Edits to a nanobody modelled against a HigA antidote protein

The target was a bacterial addiction module antidote protein of the HigA family: MVRVPKYGPPTHPGEMLFEEFLEPLKMTQVELAERLGVSYPRINELIHGKRGVTPDTALRLERLFGMEAQFWLNLQLAWDLYHVSHSPSAKVIRKIKLLPGLARGVNG

The starting binder was a nanobody: QVQLVESGGGLVQAGGSLRLSCAASGFEFDDREMYWYRQAPGKEREWVAAIDNKKGRTEYADSVKGRFTISRDNAKNTVYLQMNSLKPEDTAVYYCYVLMKGKYWGQGTQVTVSA

Predicted structure:
Amino acid sequence: MVRVPKYGPPTHPGEMLFEEFLEPLKMTQVELAERLGVSYPRINELIHGKRGVTPDTALRLERLFGMEAQFWLNLQLAWDLYHVSHSPSAKVIRKIKLLPGLARGVNG
Amino acid sequence: QVQLVESGGGLVQAGGSLRLSCAASGFEFDDREMYWYRQAPGKEREWVAAIDNKKGRTEYADSVKGRFTISRDNAKNTVYLQMNSLKPEDTAVYYCYVLMKGKYWGQGTQVTVSA
């Protein structure tokens, strides 16, 4: 289950990738792109938070680093939920009324 | 204190060449992938080239492939950009860049390519 942080933005998957994998392993972005078989701009944009992780990228990261694709996708989901929740559209979303007879199924 | 200082920019006619240099200090240069970016007036800063810290692996933006060459001299803590067959659309401020726990940019060097 993915939670939206209450007190600050979550870690972008690119930040996680750089700080917890590339830095400790001393792997460059050029080497990562080569090993994953993807273009360099795709990696650079991910690391800089300008591109999200897709299922294709998450599966490639799972193969290379052993960390499950769902780990990466959960980071992306939390990031996206946070930013939508703090965007102008959040005002519109909060006005959507619960359908009569239903209860909100929020995590407790 | 991380410092990146670019030099070598100037005015050149289309078809000409320039060699940019970036002197780096304040970090372990041999451990870091280095980059060139550029920014034309009114546009976002864009990636141009990258060179890793090992064996000189390089990558280039499509717009400069075959014309620009990034290289490094680890003994001098310096990264270079050799720019050949310059076009007016290469006119921009060129920035040296490194990513560590923060993003570090040089002050930039102006390259102007006249028709």

The site lay mostly on target helices, from F18 and E23 through Q29, V30, E31 and E34 to Y40, P41, N44, I47 and H48, with K26, T28 and K50 in loops. Both chains are numbered sequentially, with no antibody scheme. Every structure and binding effect described here was computed rather than measured.

Round 1 combined Y35Q, E59V and L99E, and the variant's predicted affinity increased greatly. In CDR1, Y35 had hydrogen-bonded to target Q29, whereas glutamine bonded to Y40 and N44. In CDR2, valine kept the contact with target Y40 but gave up V30. In CDR3, glutamate lay against target F18, as leucine had, and added a hydrogen bond to H48. The richer polar network may explain the gain, though no single edit could be credited. This variant became the current lead.

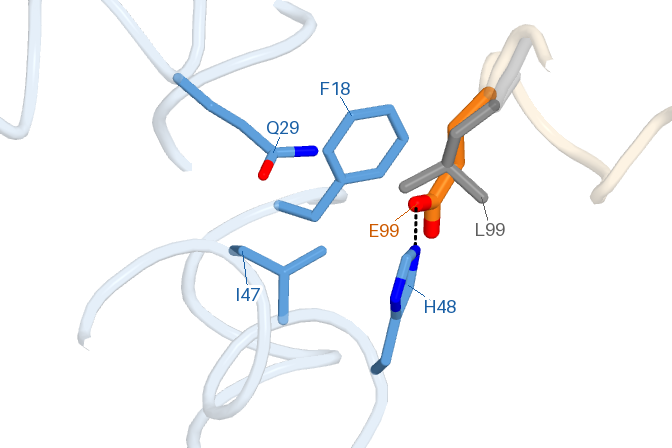
L99E with target F18, Q29, I47 and H48, showing the old side chain in gray, the new in orange and the target's residues in blue. In every panel, a dashed line is a polar contact in that particular model; the text goes by what most predictions agree on, which may be fewer bonds.

Introduced into the binder in round 2, E33F severely compromised predicted affinity. In CDR1, E33 had nestled against target T28, Q29, V30 and Y40, hydrogen-bonding to Y40 and the backbone of Q29 and V30. The variant could not be placed reliably, probably because a nonpolar side chain cannot replace a carboxylate anchored on backbone amides.

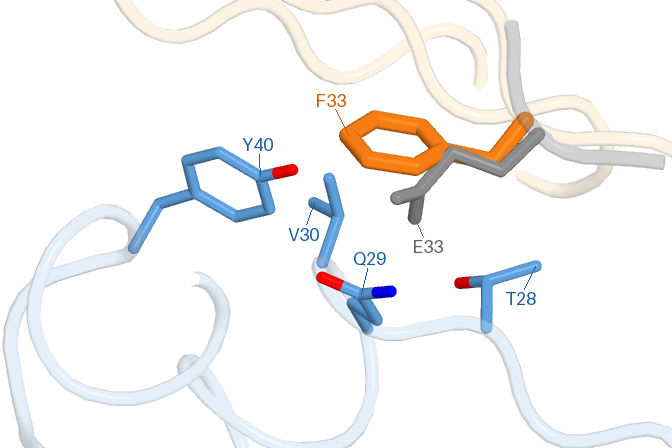
E33F with target T28, Q29, V30 and Y40.

Following E33L, V59Y and Y97F in round 3, the complex showed badly impaired binding in the model. Again no dependable pose emerged. Leucine could not make the hydrogen bonds of E33, phenylalanine lacked the hydroxyl that linked CDR3's Y97 to target H48, and tyrosine added bulk where V59 had met target Y40. Given round 2, losing E33 may have been enough.

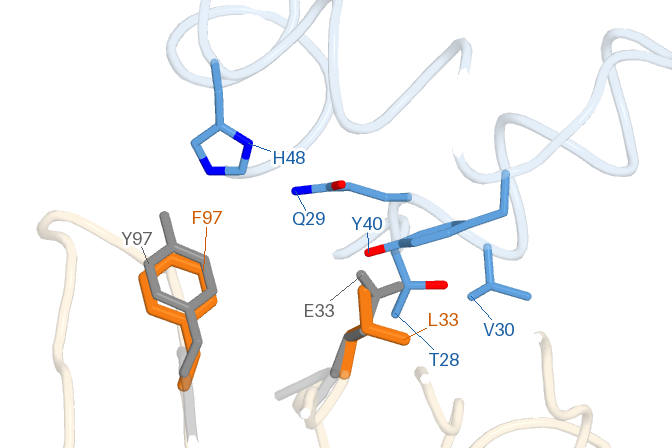
E33L and Y97F with target T28, Q29, V30, Y40 and H48.

With Q35T in round 4, the current lead was predicted to remain the better binder. Threonine only grazed target Y40, where glutamine had bonded to both Y40 and N44, and binder E33 also lost its packing against that ring. The shorter side chain apparently lacked the reach, and a new bond from binder E99 to target Q29 did not compensate.

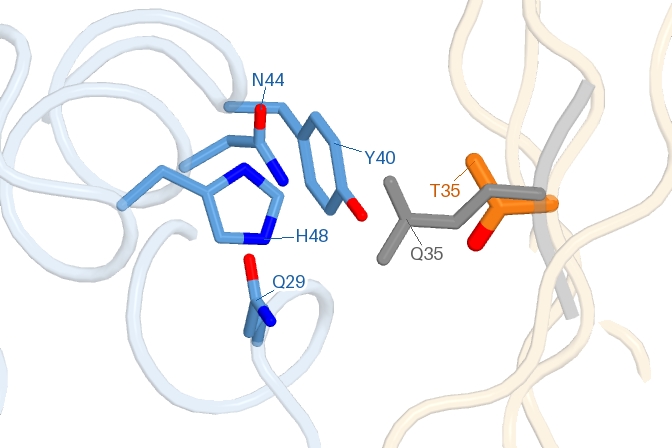
Q35T with target Q29, Y40, N44 and H48.

The M100F mutant of round 5 was expected to bind more avidly than the current lead, and replaced it. This CDR3 residue's own contacts did not explain the gain: methionine had brushed target F18 and E23, and phenylalanine brushed only E23. The effect may have been indirect, since the backbones of binder K101 and R45 now bonded to target E23 and K50, respectively. Binder E99 switched its hydrogen bond from target H48 to Q29, and Y97 lost its bond to H48.

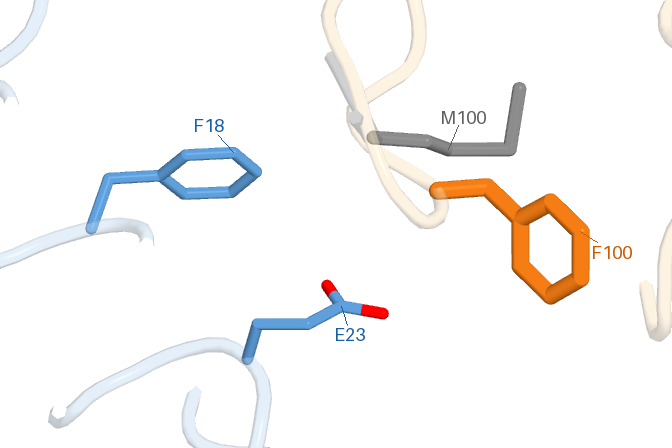
M100F with target F18 and E23.

With R57K, Y97V and F100P in round 6, predicted binding went down. In CDR2, lysine preserved the salt bridge to target E34 but lost arginine's contact with V30. Valine no longer reached target H48 as Y97 had, while proline settled against F18. The binder shifted, breaking the salt bridge from its R32 to target E23 and the contacts of its E33 with Y40.

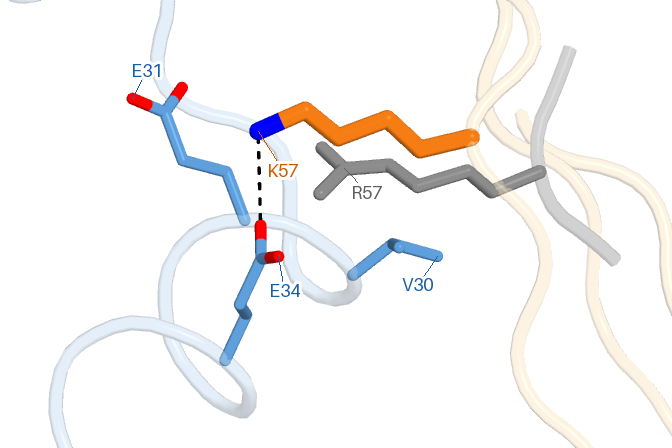
R57K with target V30, E31 and E34.

Round 7 brought R57H, V59I and K101L, and the variant's predicted affinity decreased sharply. Histidine offered target E34 a hydrogen bond in place of a salt bridge, isoleucine moved from Y40 to A33 and E34, and residue 101 lost its backbone bond to E23. In the altered pose, binder R32 lost its salt bridge and Q35 both hydrogen bonds, so the damage seemed to extend beyond the edited sites.

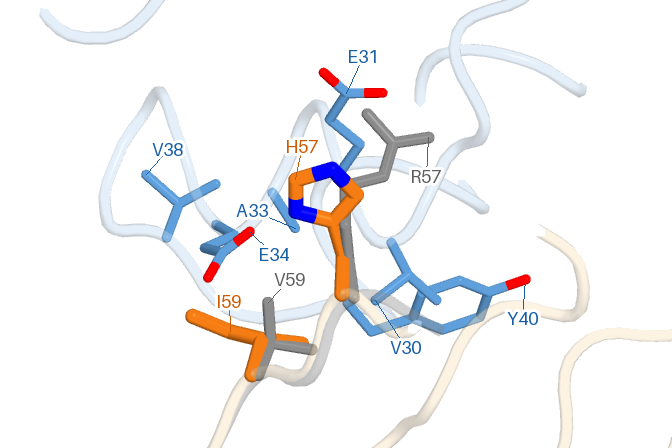
R57H and V59I with target V30, E31, A33, E34, V38 and Y40, the old binder laid onto the new pose.

On its own in round 8, R32E gave a heavily compromised predicted affinity. The CDR1 arginine had formed a salt bridge with target E23, whereas glutamate found no lasting partner. Losing the positive charge opposite this acid was the likely cause, although the binder's contacts from R45 to target K50 and from W105 to H48 also disappeared.

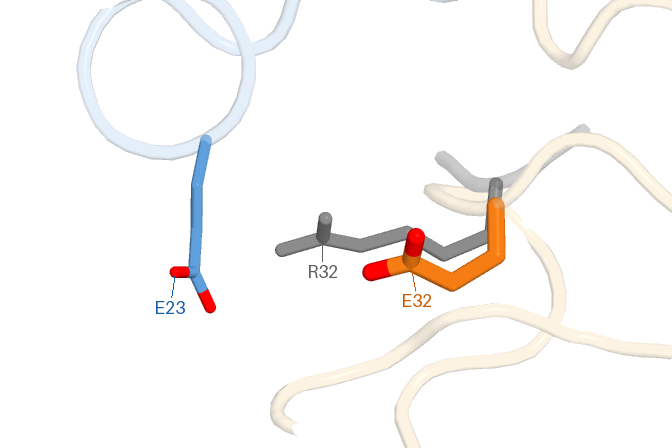
R32E with target E23.

After R32S, V59I and G102V in round 9, the modelled complex showed greatly impaired binding. Serine, short and uncharged, could not pair with target E23. Isoleucine touched target V30 and A33 as well as Y40, while valine in CDR3 lost glycine's faint contact with F18. The pose moved and binder Q35 lost both hydrogen bonds, which the extra nonpolar contacts apparently could not offset.

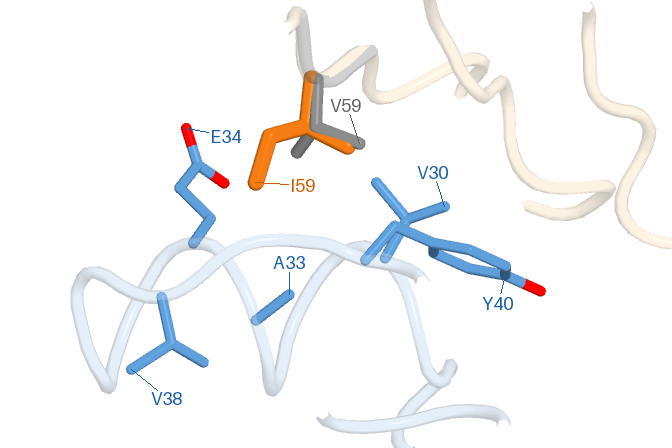
V59I with target V30, A33, E34, V38 and Y40, the old binder laid onto the new pose.

Set against Q35N in round 10, the current lead was still the better binder by prediction. Asparagine carries the same amide on a chain one carbon shorter, and it rested on target Y40 without bonding to it or to N44. The binder slid, losing the R32 salt bridge and the hold of E33 on target Y40. Together with threonine, this suggested that length mattered as well as polarity.

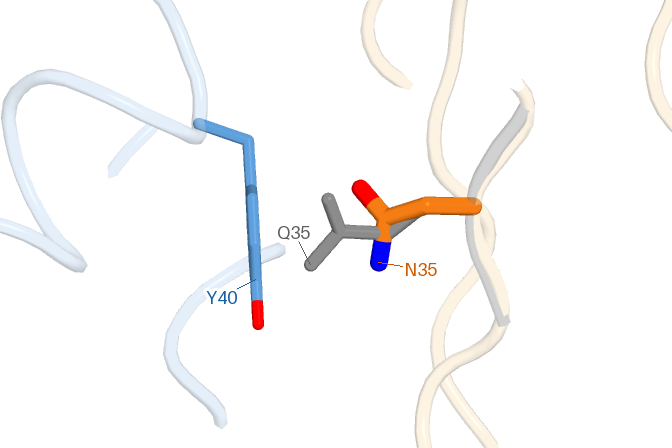
Q35N with target Y40, the old binder laid onto the new pose.

In round 11, the mutant bearing N53R and G102L was predicted to bind more avidly, and it became the current lead. In CDR2, N53 had only skimmed target T28. Arginine lay against T28, bonded to the backbone of K26 and formed a salt bridge with E31, an acid that sat close to the binder's own acidic D52. Leucine, like glycine, hardly met target F18. The contacts pointed to arginine as the contributor, but it was not tested alone.

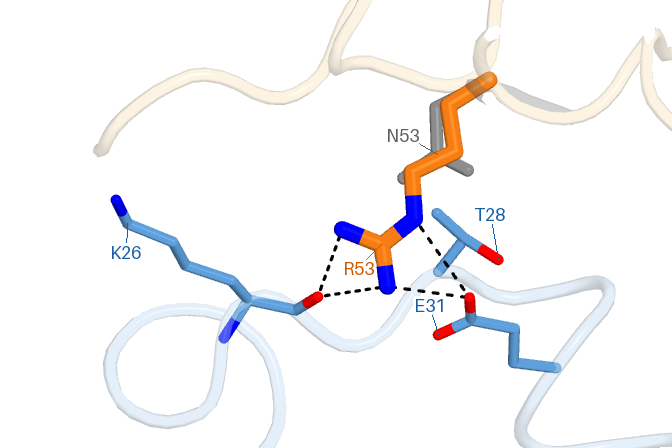
N53R with target K26, T28 and E31.

With D31H, E33L and D52G in round 12, predicted binding fell steeply. No trustworthy pose was found. D31 in CDR1 had been marginal, just touching target K26, but D52 had bonded to T28 and lain against T28 and V30. Glycine removed that side chain and its likely repulsion of target E31, yet any relief was outweighed, plausibly by the loss of binder E33 once more.

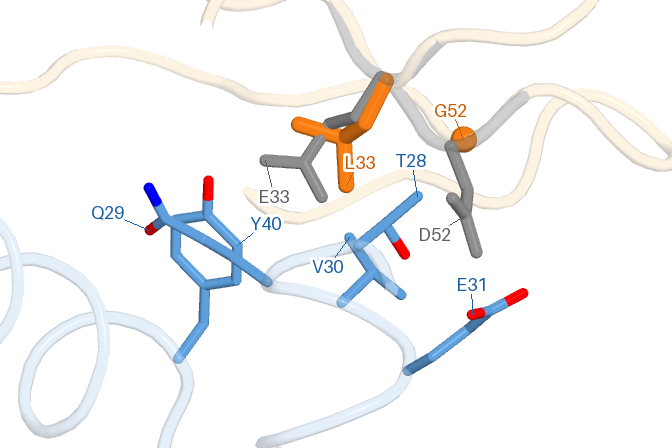
E33L and D52G with target T28, Q29, V30, E31 and Y40, the variant laid onto the earlier design's pose.

Round 13 tested R57K, E99L and F100Q, and the variant's computed affinity decreased substantially. Lysine reproduced arginine's contacts with target V30 and E34, and glutamine remained peripheral, like phenylalanine. Leucine still met target F18 but could not bond to Q29 as glutamate had. Binder Q35 also lost its bond to target N44, and framework Y37 its contacts with H48, suggesting a weakened polar network.

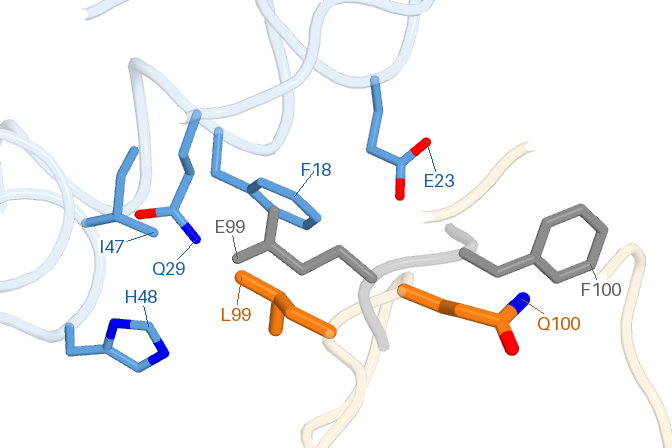
E99L and F100Q with target F18, E23, Q29, I47 and H48.

Introduced together in round 14, R57G and K103Y left the predicted affinity deeply compromised. Glycine surrendered both the packing on target V30 and E34 and the salt bridge to E34. In CDR3, tyrosine kept lysine's contact with target F18 but not its hydrogen bond to the backbone of I47. Either loss could have mattered, and new bonds from binder Y97 and E99 to target H48 did not make up for them.

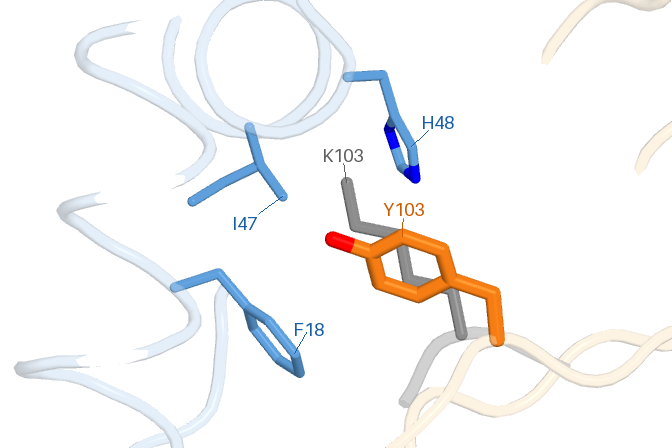
K103Y with target F18, I47 and H48.

Following R32H and F100V in round 15, the complex was predicted to show markedly impaired binding. Neither new residue held a contact with the target. Histidine, shorter than arginine and mostly neutral, did not sustain the salt bridge to target E23, consistent with the other replacements of R32. Valine lost only a glancing contact with E23, though an indirect cost was possible.

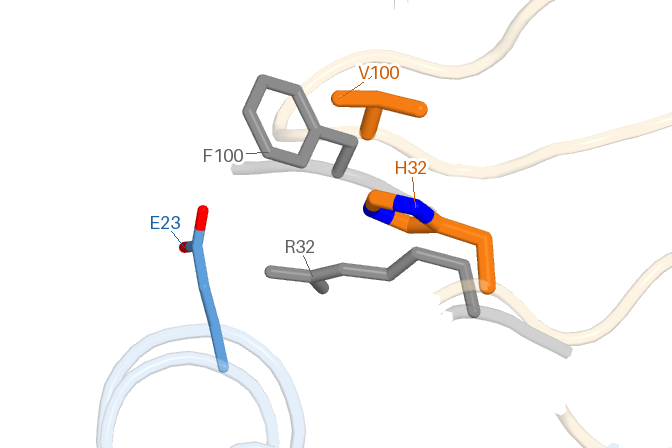
R32H and F100V with target E23.

Against Y97H, E99Y and L102M in round 16, the current lead was predicted to be by far the better binder. Histidine exchanged tyrosine's packing on target H48 for a hydrogen bond, and methionine lost leucine's light touch on F18. Y99 lay against target F18 and I47 but lacked glutamate's bond to Q29, and binder K101 lost its backbone bond to target E23. Added aromatic surface seemed a poor substitute for these links.

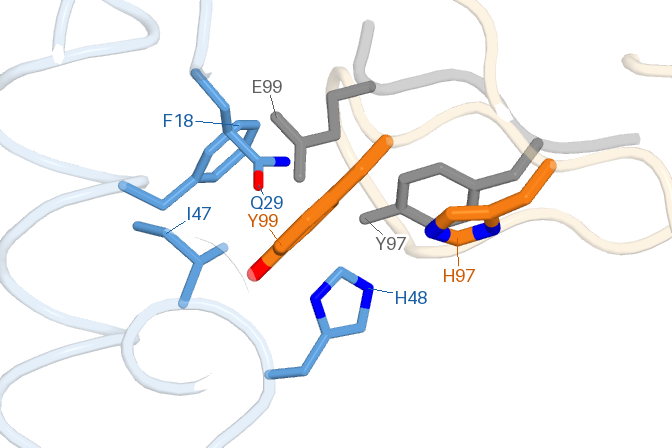
E99Y and Y97H with target F18, Q29, I47 and H48.

The best design overall came from round 11 and carried Y35Q, N53R, E59V, L99E, M100F and G102L. It was predicted to bind far better than the starting nanobody, with a confidently modelled interface: QVQLVESGGGLVQAGGSLRLSCAASGFEFDDREMQWYRQAPGKEREWVAAIDRKKGRTVYADSVKGRFTISRDNAKNTVYLQMNSLKPEDTAVYYCYVEFKLKYWGQGTQVTVSA

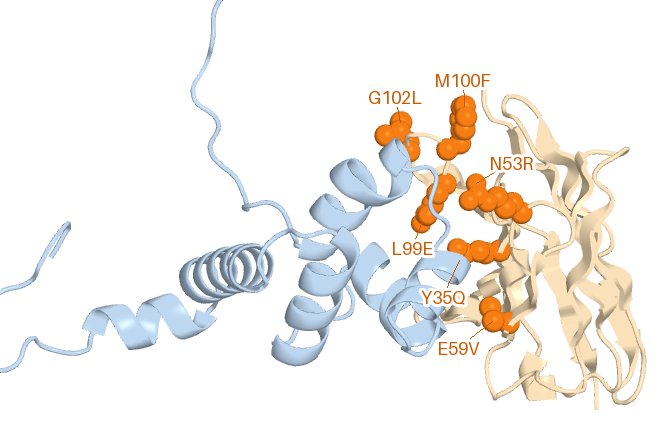
The whole final complex, with the target pale blue, the binder pale orange and side chains that differ from the start as orange spheres.

For this target, the predictions favor a binder with glutamate at 33 to grip the backbone of target Q29 and V30, glutamine at 35 to span Y40 and N44, and arginine at 32 to pair with E23. Single edits support each of these. Combined edits more tentatively favor arginines at 53 and 57 opposite target E31 and E34, glutamate at 99 beside F18 and Q29, and lysine at 103 reaching the backbone of I47. Phenylalanine was preferred to methionine at 100, for unclear reasons. Around this polar network, binder W47, A50 and V59 cover target Y40, while Y37, Y97 and W105 surround H48. The predictions argue against nonpolar residues at 33, shorter side chains at 35 and loss of the positive charge at 32, and they caution against isoleucine at 59, which appeared only in shifted poses with weaker predicted binding.